Sequence edits in a minibinder against the molybdopterin synthase sulfur carrier subunit

The target was the molybdopterin synthase sulfur carrier subunit from Dictyosteliales.

Target sequence: MSNQFKILLFAKVKEVIGKDSIFIDLPLDESTSFNLIRKLKHIYPQISSTLEVSLLAVNQEYISRDQDIKINSNDEIAIIPPVSGG

Starting binder sequence: SFKFNFSPEFLKKIKRILYKALSKYREYFPEIEKLETEKDVRRFLESLGVDPDLFLWLAQKNEEEAEEVVKAAIEELQ

Backbone model:
């Protein structure tokens, strides 16, 4: 069984992928922020380097990339790339 | 783009966040008082290099992070 997660995309990541959001499936027992990021890098290698420097937000709260947290299918999850010079 | 409930209360919150974020530069942004519509706010945010969807999404529940997004953008502009 798996959970599906809606990932909100902004700025450079939205621009590169060409969508406001995407969907990622994770197994129920692997529904964590670290596994989410790992899977994003595998599915979307074109944003892998941007992901390394992006912030993760869950329900409008920024989550440390050093902290592995459990995520739920209802969560609003966002990838927030750094501001870059115009 | 995302859809937001753009109430008068939300606009007031947005202006409060912008005033805080741009407090060092207040005299350079008199147009903040003149923002009246979502379109006005989006144009203003774009002029600062801010993704309007990101700012508005954060502003709903996390004013501090919405403020920090604007601060980071203005510092990048120098």
């Amino acid at each position: 069984m798996s959970n599906q997660f809606k990932i909100l995309l902004f700025a450079k990541v939205k621009e590169v992928i060409g969508k406001d959001s995407i969907f990622i499936d994770l197994p129920l027992d692997e529904s964590t922020s670290f596994n989410l990021i790992r899977k994003l890098k595998h599915i979307y290698p074109q944003i892998s380097s941007t992901l390394e420097v992006s912030l993760l937000a869950v329900n409008q709260e920024y989550i440390s990339r050093d902290q592995d947290i459990k995520i739920n299918s209802n969560d609003e999850i966002a990838i927030i790339p750094p501001v870059s010079g115009g | 783009s995302f859809k937001f409930n753009f109430s008068p209360e939300f606009l007031k919150k947005i202006k409060r966040i912008l005033y805080k974020a741009l407090s060092k530069y207040r005299e350079y942004f008199p147009e903040i008082e003149k923002l009246e519509t979502e379109k006005d706010v989006r144009r203003f945010l774009e002029s600062l290099g801010v993704d309007p969807d990101l700012f508005l999404w954060l502003a709903q529940k996390n004013e501090e992070e919405a403020e920090e997004v604007v601060k980071a953008a203005i510092e990048e502009l120098q």

All structures of the complex, and all effects on binding inferred from them, were computed rather than measured.

1. The first round changed binder Asp53 to Tyr, Leu54 to Arg and Asn62 to Gln. Asp53 had touched target Phe10 and formed a salt bridge with Lys14, Leu54 had rested on target Phe10 and Ile80, and Asn62 had hydrogen-bonded to the backbone of target Gln60. The variant scored far below the starting design, which remained the parent sequence. It could not be placed reliably on the target. Losing a charge pair and putting arginine on a hydrophobic patch were both plausible causes.

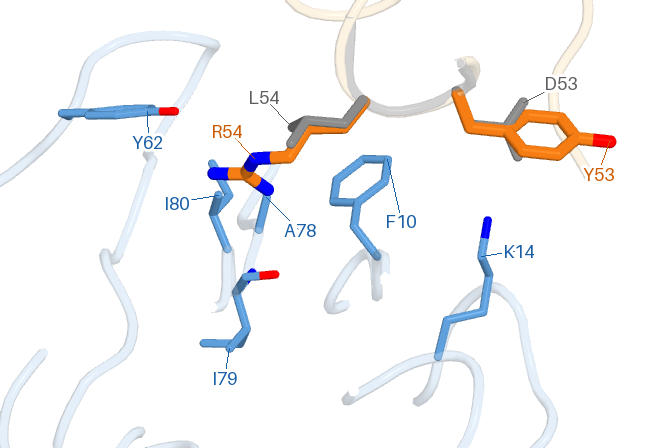
Asp53 to Tyr and Leu54 to Arg, overlaid on the parent's pose, with old side chains in gray, new ones in orange and target residues, including Phe10, Lys14 and Ile80, in blue. Throughout, dashed lines are the polar contacts of just the one model drawn; some don't hold up in repeat predictions, and the text doesn't count them.

2. Binder Gln60, which only grazed the target's own Gln60, was changed to Ser. Predicted affinity decreased sharply, and the edit was dropped. No dependable binding geometry emerged, a result that so marginal a contact did not explain.

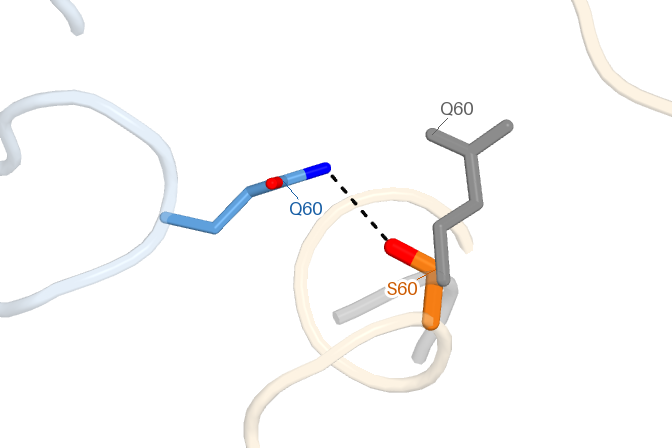
Binder Gln60 to Ser, beside target Gln60.

3. At the binder's N-terminus, Ser1, which made a backbone hydrogen bond with target Asp20, became Asn. The edit was predicted to be harmless but brought no gain and was not kept. Asn1 made the same bond, which presumably depended little on the side chain, while binder Glu76 lost contact with target Ser84.

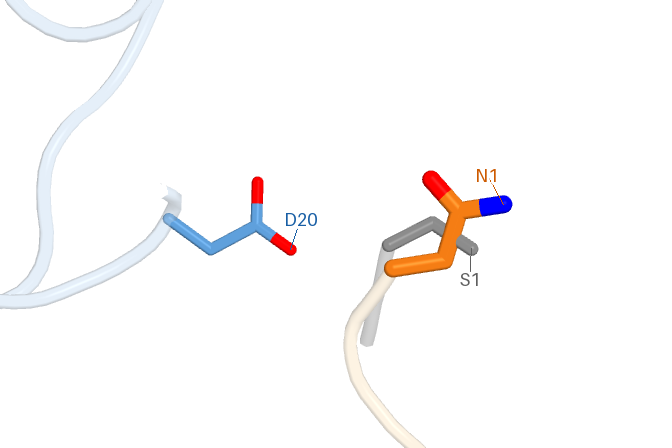
Ser1 to Asn, beside target Asp20.

4. Binder Asp51 was changed to Ser. From its loop, the aspartate had touched target Phe10, hydrogen-bonded to the Ala11 backbone and formed a salt bridge with Lys14. The variant scored below the parent sequence and was set aside. Its placement was uncertain, but a short, neutral serine could not supply the salt bridge, which probably contributed.

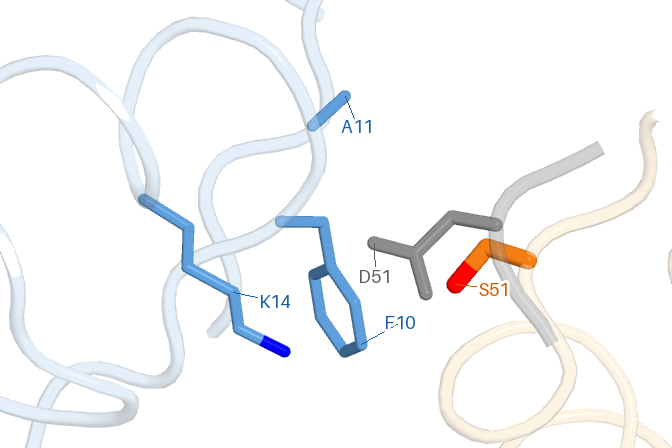
Asp51 to Ser, with target Phe10, Ala11 and Lys14.

5. This round changed binder Tyr25 to His and Glu65 to Arg. Tyr25 lay in a loop without persistent target contact, and Glu65, in helix 5, leaned on target Tyr62. The modelled interface improved greatly, and the variant became the parent sequence. Arg65 still touched Tyr62, and His25 gained no lasting contact. A positive charge may have better suited a surface bearing target Glu61, although no salt bridge appeared here and neither edit was tested alone.

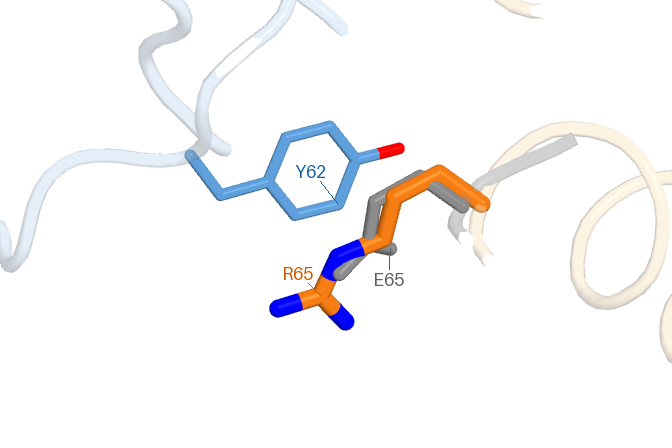
Glu65 to Arg, beside target Tyr62.

6. In binder helix 4, Leu58 became Glu and Gln60 became Ala. Both had lightly touched target Gln60, and Leu58 had also brushed target Tyr62. The pair was predicted to be very harmful and was discarded. Glu58 hydrogen-bonded to Tyr62 and binder Trp57 reached target Ile80, but Ala60 had no stable partner. Binder Asp51 also lost its contact with target Phe10, and binder Asn62 its bond to target Gln60. Partly burying a carboxylate may have cost more than the new bond returned.

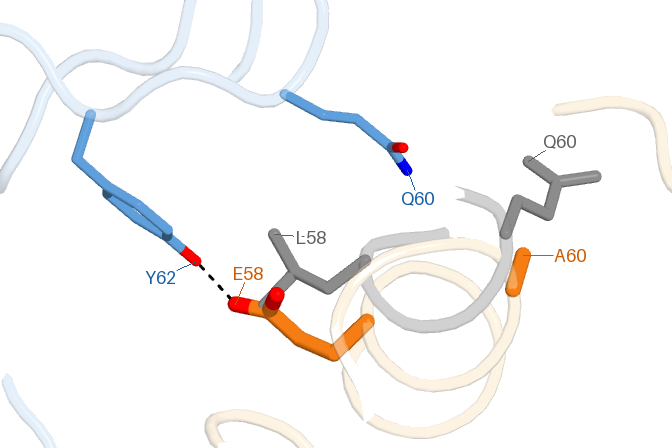
Leu58 to Glu and Gln60 to Ala, with target Gln60 and Tyr62.

7. The binder edit Asp53 to Tyr was made alone. This helix 4 aspartate had touched target Phe10 and paired with Lys14, while lying near the like-charged Asp20. The variant was predicted to bind much more weakly and was not retained. Tyr53 kept only the Phe10 contact, suggesting that the salt bridge was worth more than any relief from repulsion.

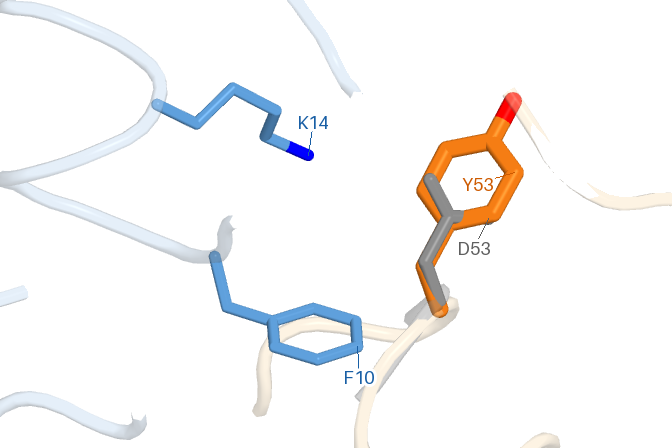
Asp53 to Tyr, with target Phe10 and Lys14.

8. Binder Leu58, in glancing contact with target Gln60 and Tyr62, was changed to Phe. Predicted affinity increased, and the edit was carried forward. Phe58 lay against both residues and target Ile80, so the larger ring probably filled space that leucine had left open. Target Glu61 also gained a hydrogen bond from binder Asn62 and a salt bridge with binder Arg65.

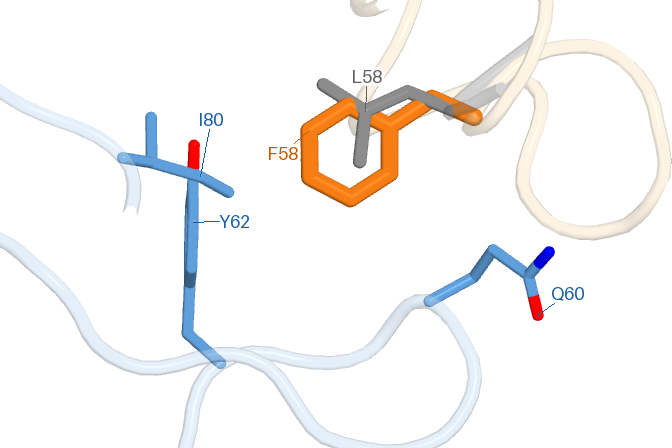
Leu58 to Phe, with target Gln60, Tyr62 and Ile80.

9. The binder edits were Leu54 to Lys and Phe58 to Leu. Leu54 had covered target Phe10 and Ile80, and Phe58 had met target Gln60, Tyr62 and Ile80. The result scored far below the parent sequence and was dropped. No trustworthy arrangement of the complex was found. The variant gave up the ring gained in round 8, and a charge on the hydrophobic patch probably added to the damage.

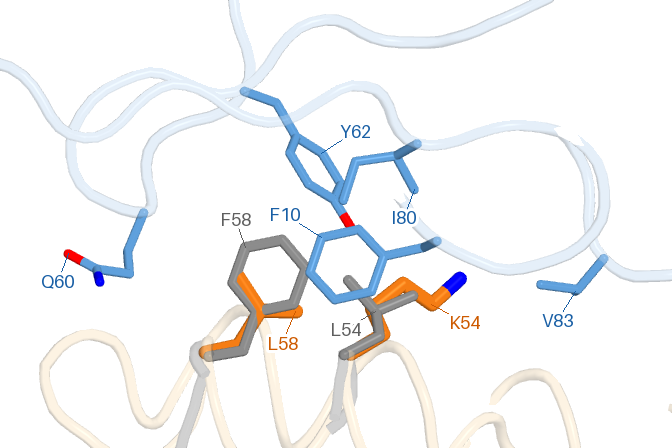
Leu54 to Lys and Phe58 to Leu, with target Phe10, Gln60, Tyr62 and Ile80.

10. This round changed binder Phe2 to Met, Asn5 to Glu and Phe58 to Leu. In the N-terminal loop, Phe2 had touched target Leu8, Phe10 and Asp20, while Asn5 had no regular partner. Phe58 had contacted target Gln60, Tyr62 and Ile80. The modelled interface deteriorated, and none of the edits was kept. Neither Met2 nor Glu5 held on to the target, Leu58 only skimmed it, and the hydrogen bonds from binder Ser1 to target Asp20 and binder Asn62 to target Glu61 disappeared. Reversing round 8 may have been enough to explain the decline.

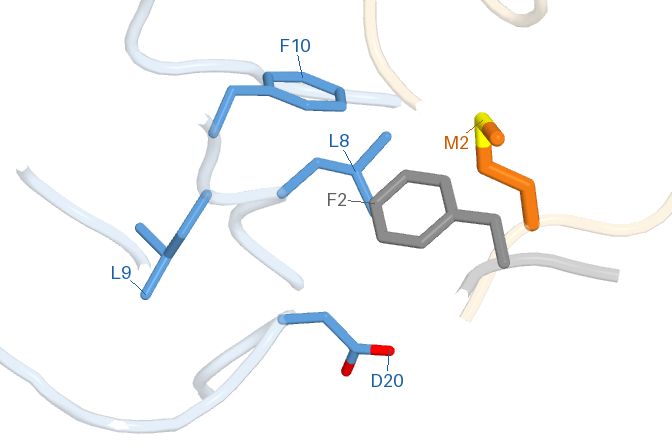
Phe2 to Met, with target Leu8, Phe10 and Asp20.

11. Binder Asp51, which engaged target Phe10, the Ala11 backbone and Lys14, became Asn. A large decrease in predicted affinity followed, so the aspartate stayed. Asn51 made neither the salt bridge nor the hydrogen bond and scarcely reached Phe10 and Ala11, and binder Glu76 lost a contact with target Val83. Because the two side chains are similar in size, the result pointed to a need for negative charge.

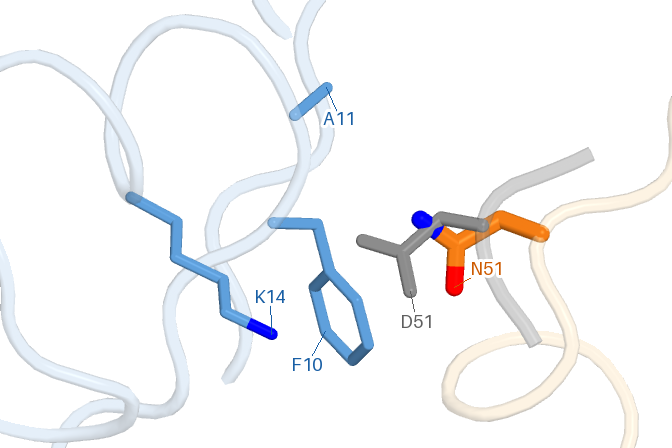
Asp51 to Asn, with target Phe10, Ala11 and Lys14.

12. The binder edits were Phe2 to Met, Lys61 to Gly and Glu76 to Gln. Phe2 had touched target Leu8, Phe10 and Asp20, the loop residue Lys61 target Gln60, and Glu76 in helix 5 target Val83. The variant was predicted to bind more tightly and became the parent sequence. Met2 now lay on Leu8 and Phe10 and made a backbone hydrogen bond with Asp20, whereas Gly61 and Gln76 made only faint contacts. These contacts did not clearly explain the gain. Glycine may have eased the turn after helix 4, but no edit was isolated.

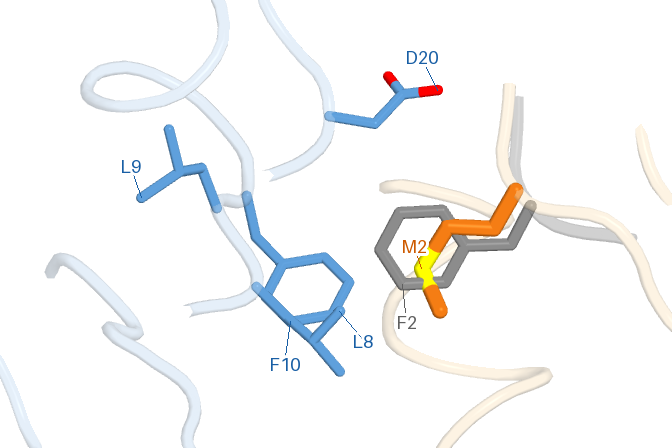
Phe2 to Met, with target Leu8, Phe10 and Asp20.

13. Binder Phe58 and Arg65 were both changed to Tyr. Phe58 had sat against target Gln60, Tyr62 and Ile80, and Arg65 had paired with target Glu61 and touched Tyr62. The modelled interface deteriorated severely, and the parent sequence stood. Both tyrosines kept these neighbours, with Tyr58 hydrogen-bonding to Tyr62 and Tyr65 to Glu61. The lost salt bridge, a partly buried hydroxyl at position 58, or both may have outweighed the new bonds.

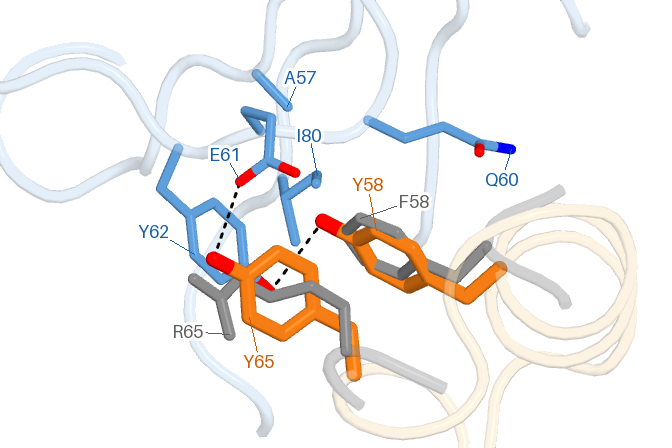
Phe58 to Tyr and Arg65 to Tyr, with target Gln60, Glu61, Tyr62 and Ile80.

14. This round changed binder Asp53 to Trp and Leu54 to Lys. Both had touched target Phe10, with Asp53 also bridging to target Lys14 and Leu54 reaching target Ile80. Predicted affinity decreased steeply, and both edits were discarded. The complex was too uncertain to assign contacts. As in round 1, removing an acid and charging a hydrophobic position were the likely causes.

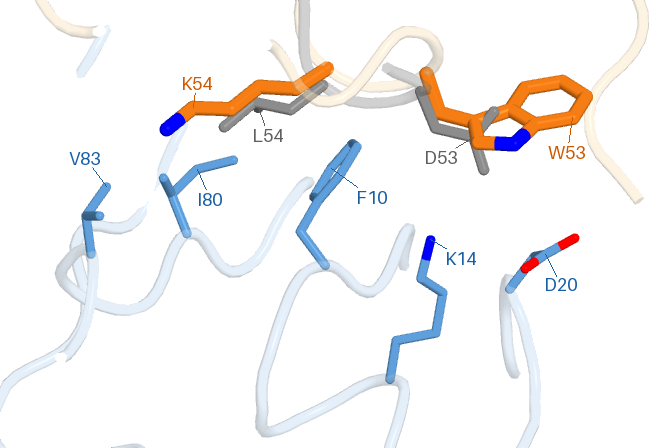
Asp53 to Trp and Leu54 to Lys, with target Phe10, Lys14, Asp20 and Ile80.

15. Binder Gln60, still only grazing target Gln60, was changed to Ser in the current parent sequence. The edit was predicted to be helpful and was adopted. Ser60 hydrogen-bonded to target Gln60, and binder Gln76 settled against target Val83. The same edit had scored far below its parent in round 2, so the intervening edits may have positioned helix 4 where a short hydroxyl side chain could reach its partner.

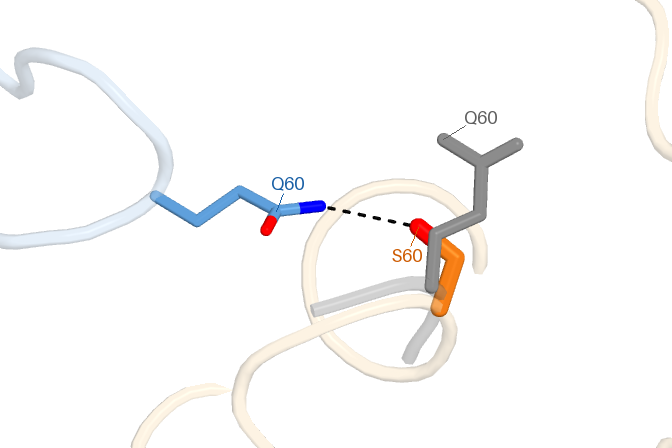
Binder Gln60 to Ser, beside target Gln60.

16. Binder Trp57, in helix 4, became Phe. The tryptophan had spanned target Leu8, Phe10, Ala57, Gln60, Glu76 and Ala78, with a hydrogen bond to Glu76 and a backbone hydrogen bond with Gln60. The variant was predicted to bind far more weakly and was rejected. Phe57 kept most of these contacts but lost Ala57 and the bond to Glu76, and binder Asp51 came away from target Phe10. The site appeared to need the indole's size, its NH donor, or both.

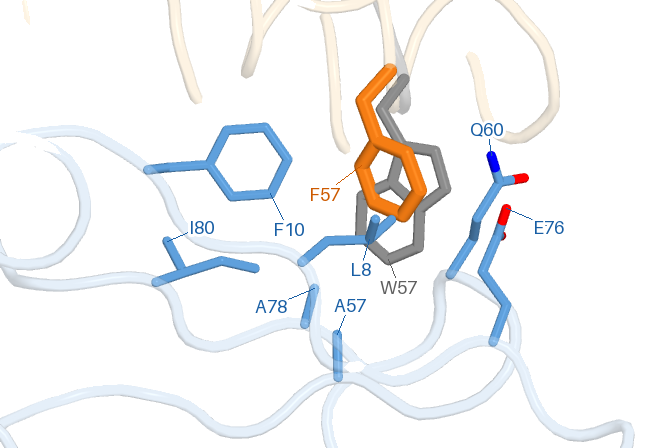
Trp57 to Phe, with target Leu8, Phe10, Ala57, Gln60, Glu76 and Ala78.

17. Binder Val69, a helix 5 residue with no consistent target contact, was changed to Phe. The variant scored far below the parent sequence and was not kept. Phe69 reached target Val83, an added contact that did not account for the decline. The bulky ring may have disturbed the seating of its helix.

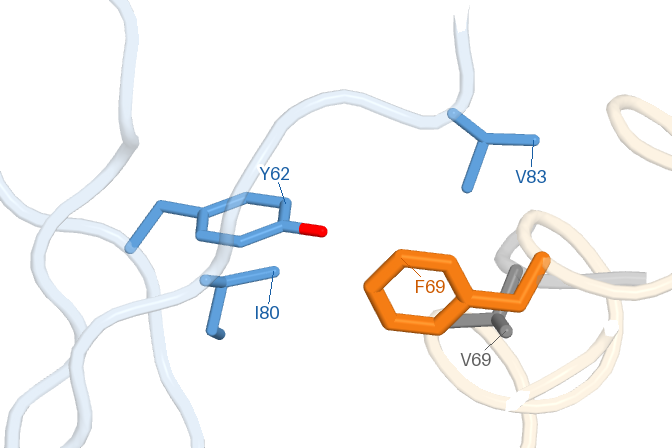
Val69 to Phe, with target Tyr62, Ile80 and Val83.

18. The binder edits were Asp53 to Leu and Ala73 to Trp. Asp53 had engaged target Phe10 and Lys14, and Ala73, in helix 5, had just reached target Val83. Together they were predicted to be strongly harmful and were dropped. Trp73 rested on Val83, but Leu53 only brushed Phe10, and binder Ser1 lost its bond with target Asp20. Loss of the Lys14 salt bridge, common to every replacement of Asp53, was a likely contributor.

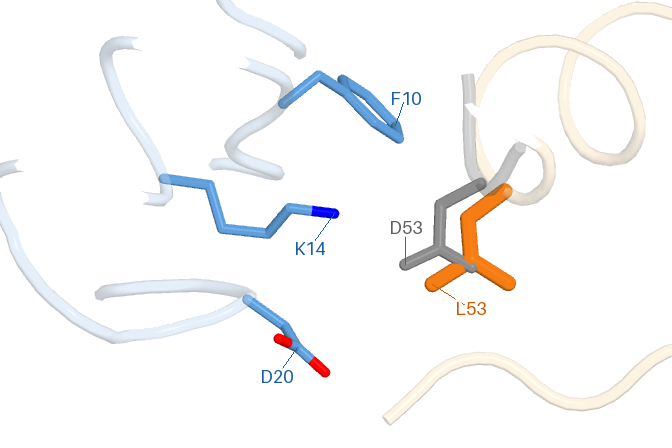
Asp53 to Leu, with target Phe10, Lys14 and Asp20.

The best design came from round 15. It scored far above the starting binder, had a confidently predicted interface, and carried Phe2 to Met, Tyr25 to His, Leu58 to Phe, Gln60 to Ser, Lys61 to Gly, Glu65 to Arg and Glu76 to Gln.

Final binder sequence: SMKFNFSPEFLKKIKRILYKALSKHREYFPEIEKLETEKDVRRFLESLGVDPDLFLWFASGNEERAEEVVKAAIEQLQ

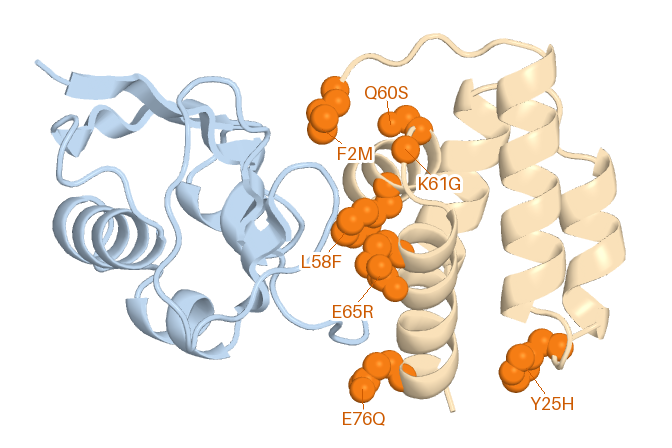
The whole final complex, with the target in pale blue, the binder in pale orange and side chains that differ from the start as orange spheres.

Against this target, the predictions favored a hydrophobic face on binder helix 4: leucine at 54 over target Phe10 and Ile80, tryptophan at 57 across the target's strands and bonded to its Glu76, and phenylalanine at 58 against target Gln60, Tyr62 and Ile80. On one flank they favored aspartates at binder positions 51 and 53, both paired with target Lys14. On the other, binder Asn62 and Arg65 engaged the target loop from Gln60 to Tyr62, although neither position was edited alone. Serine at binder position 60 helped only in the later background, and either phenylalanine or methionine at position 2 could cover target Leu8 and Phe10.

The predictions disfavored neutralizing either aspartate, shrinking Trp57 or placing a bulky ring at position 69. Variants with a charge at 54 or 58, or tyrosines at 58 and 65, also scored far below their parents, though each carried several edits. New hydrogen bonds or hydrophobic contacts did not rescue any variant that had lost a salt bridge.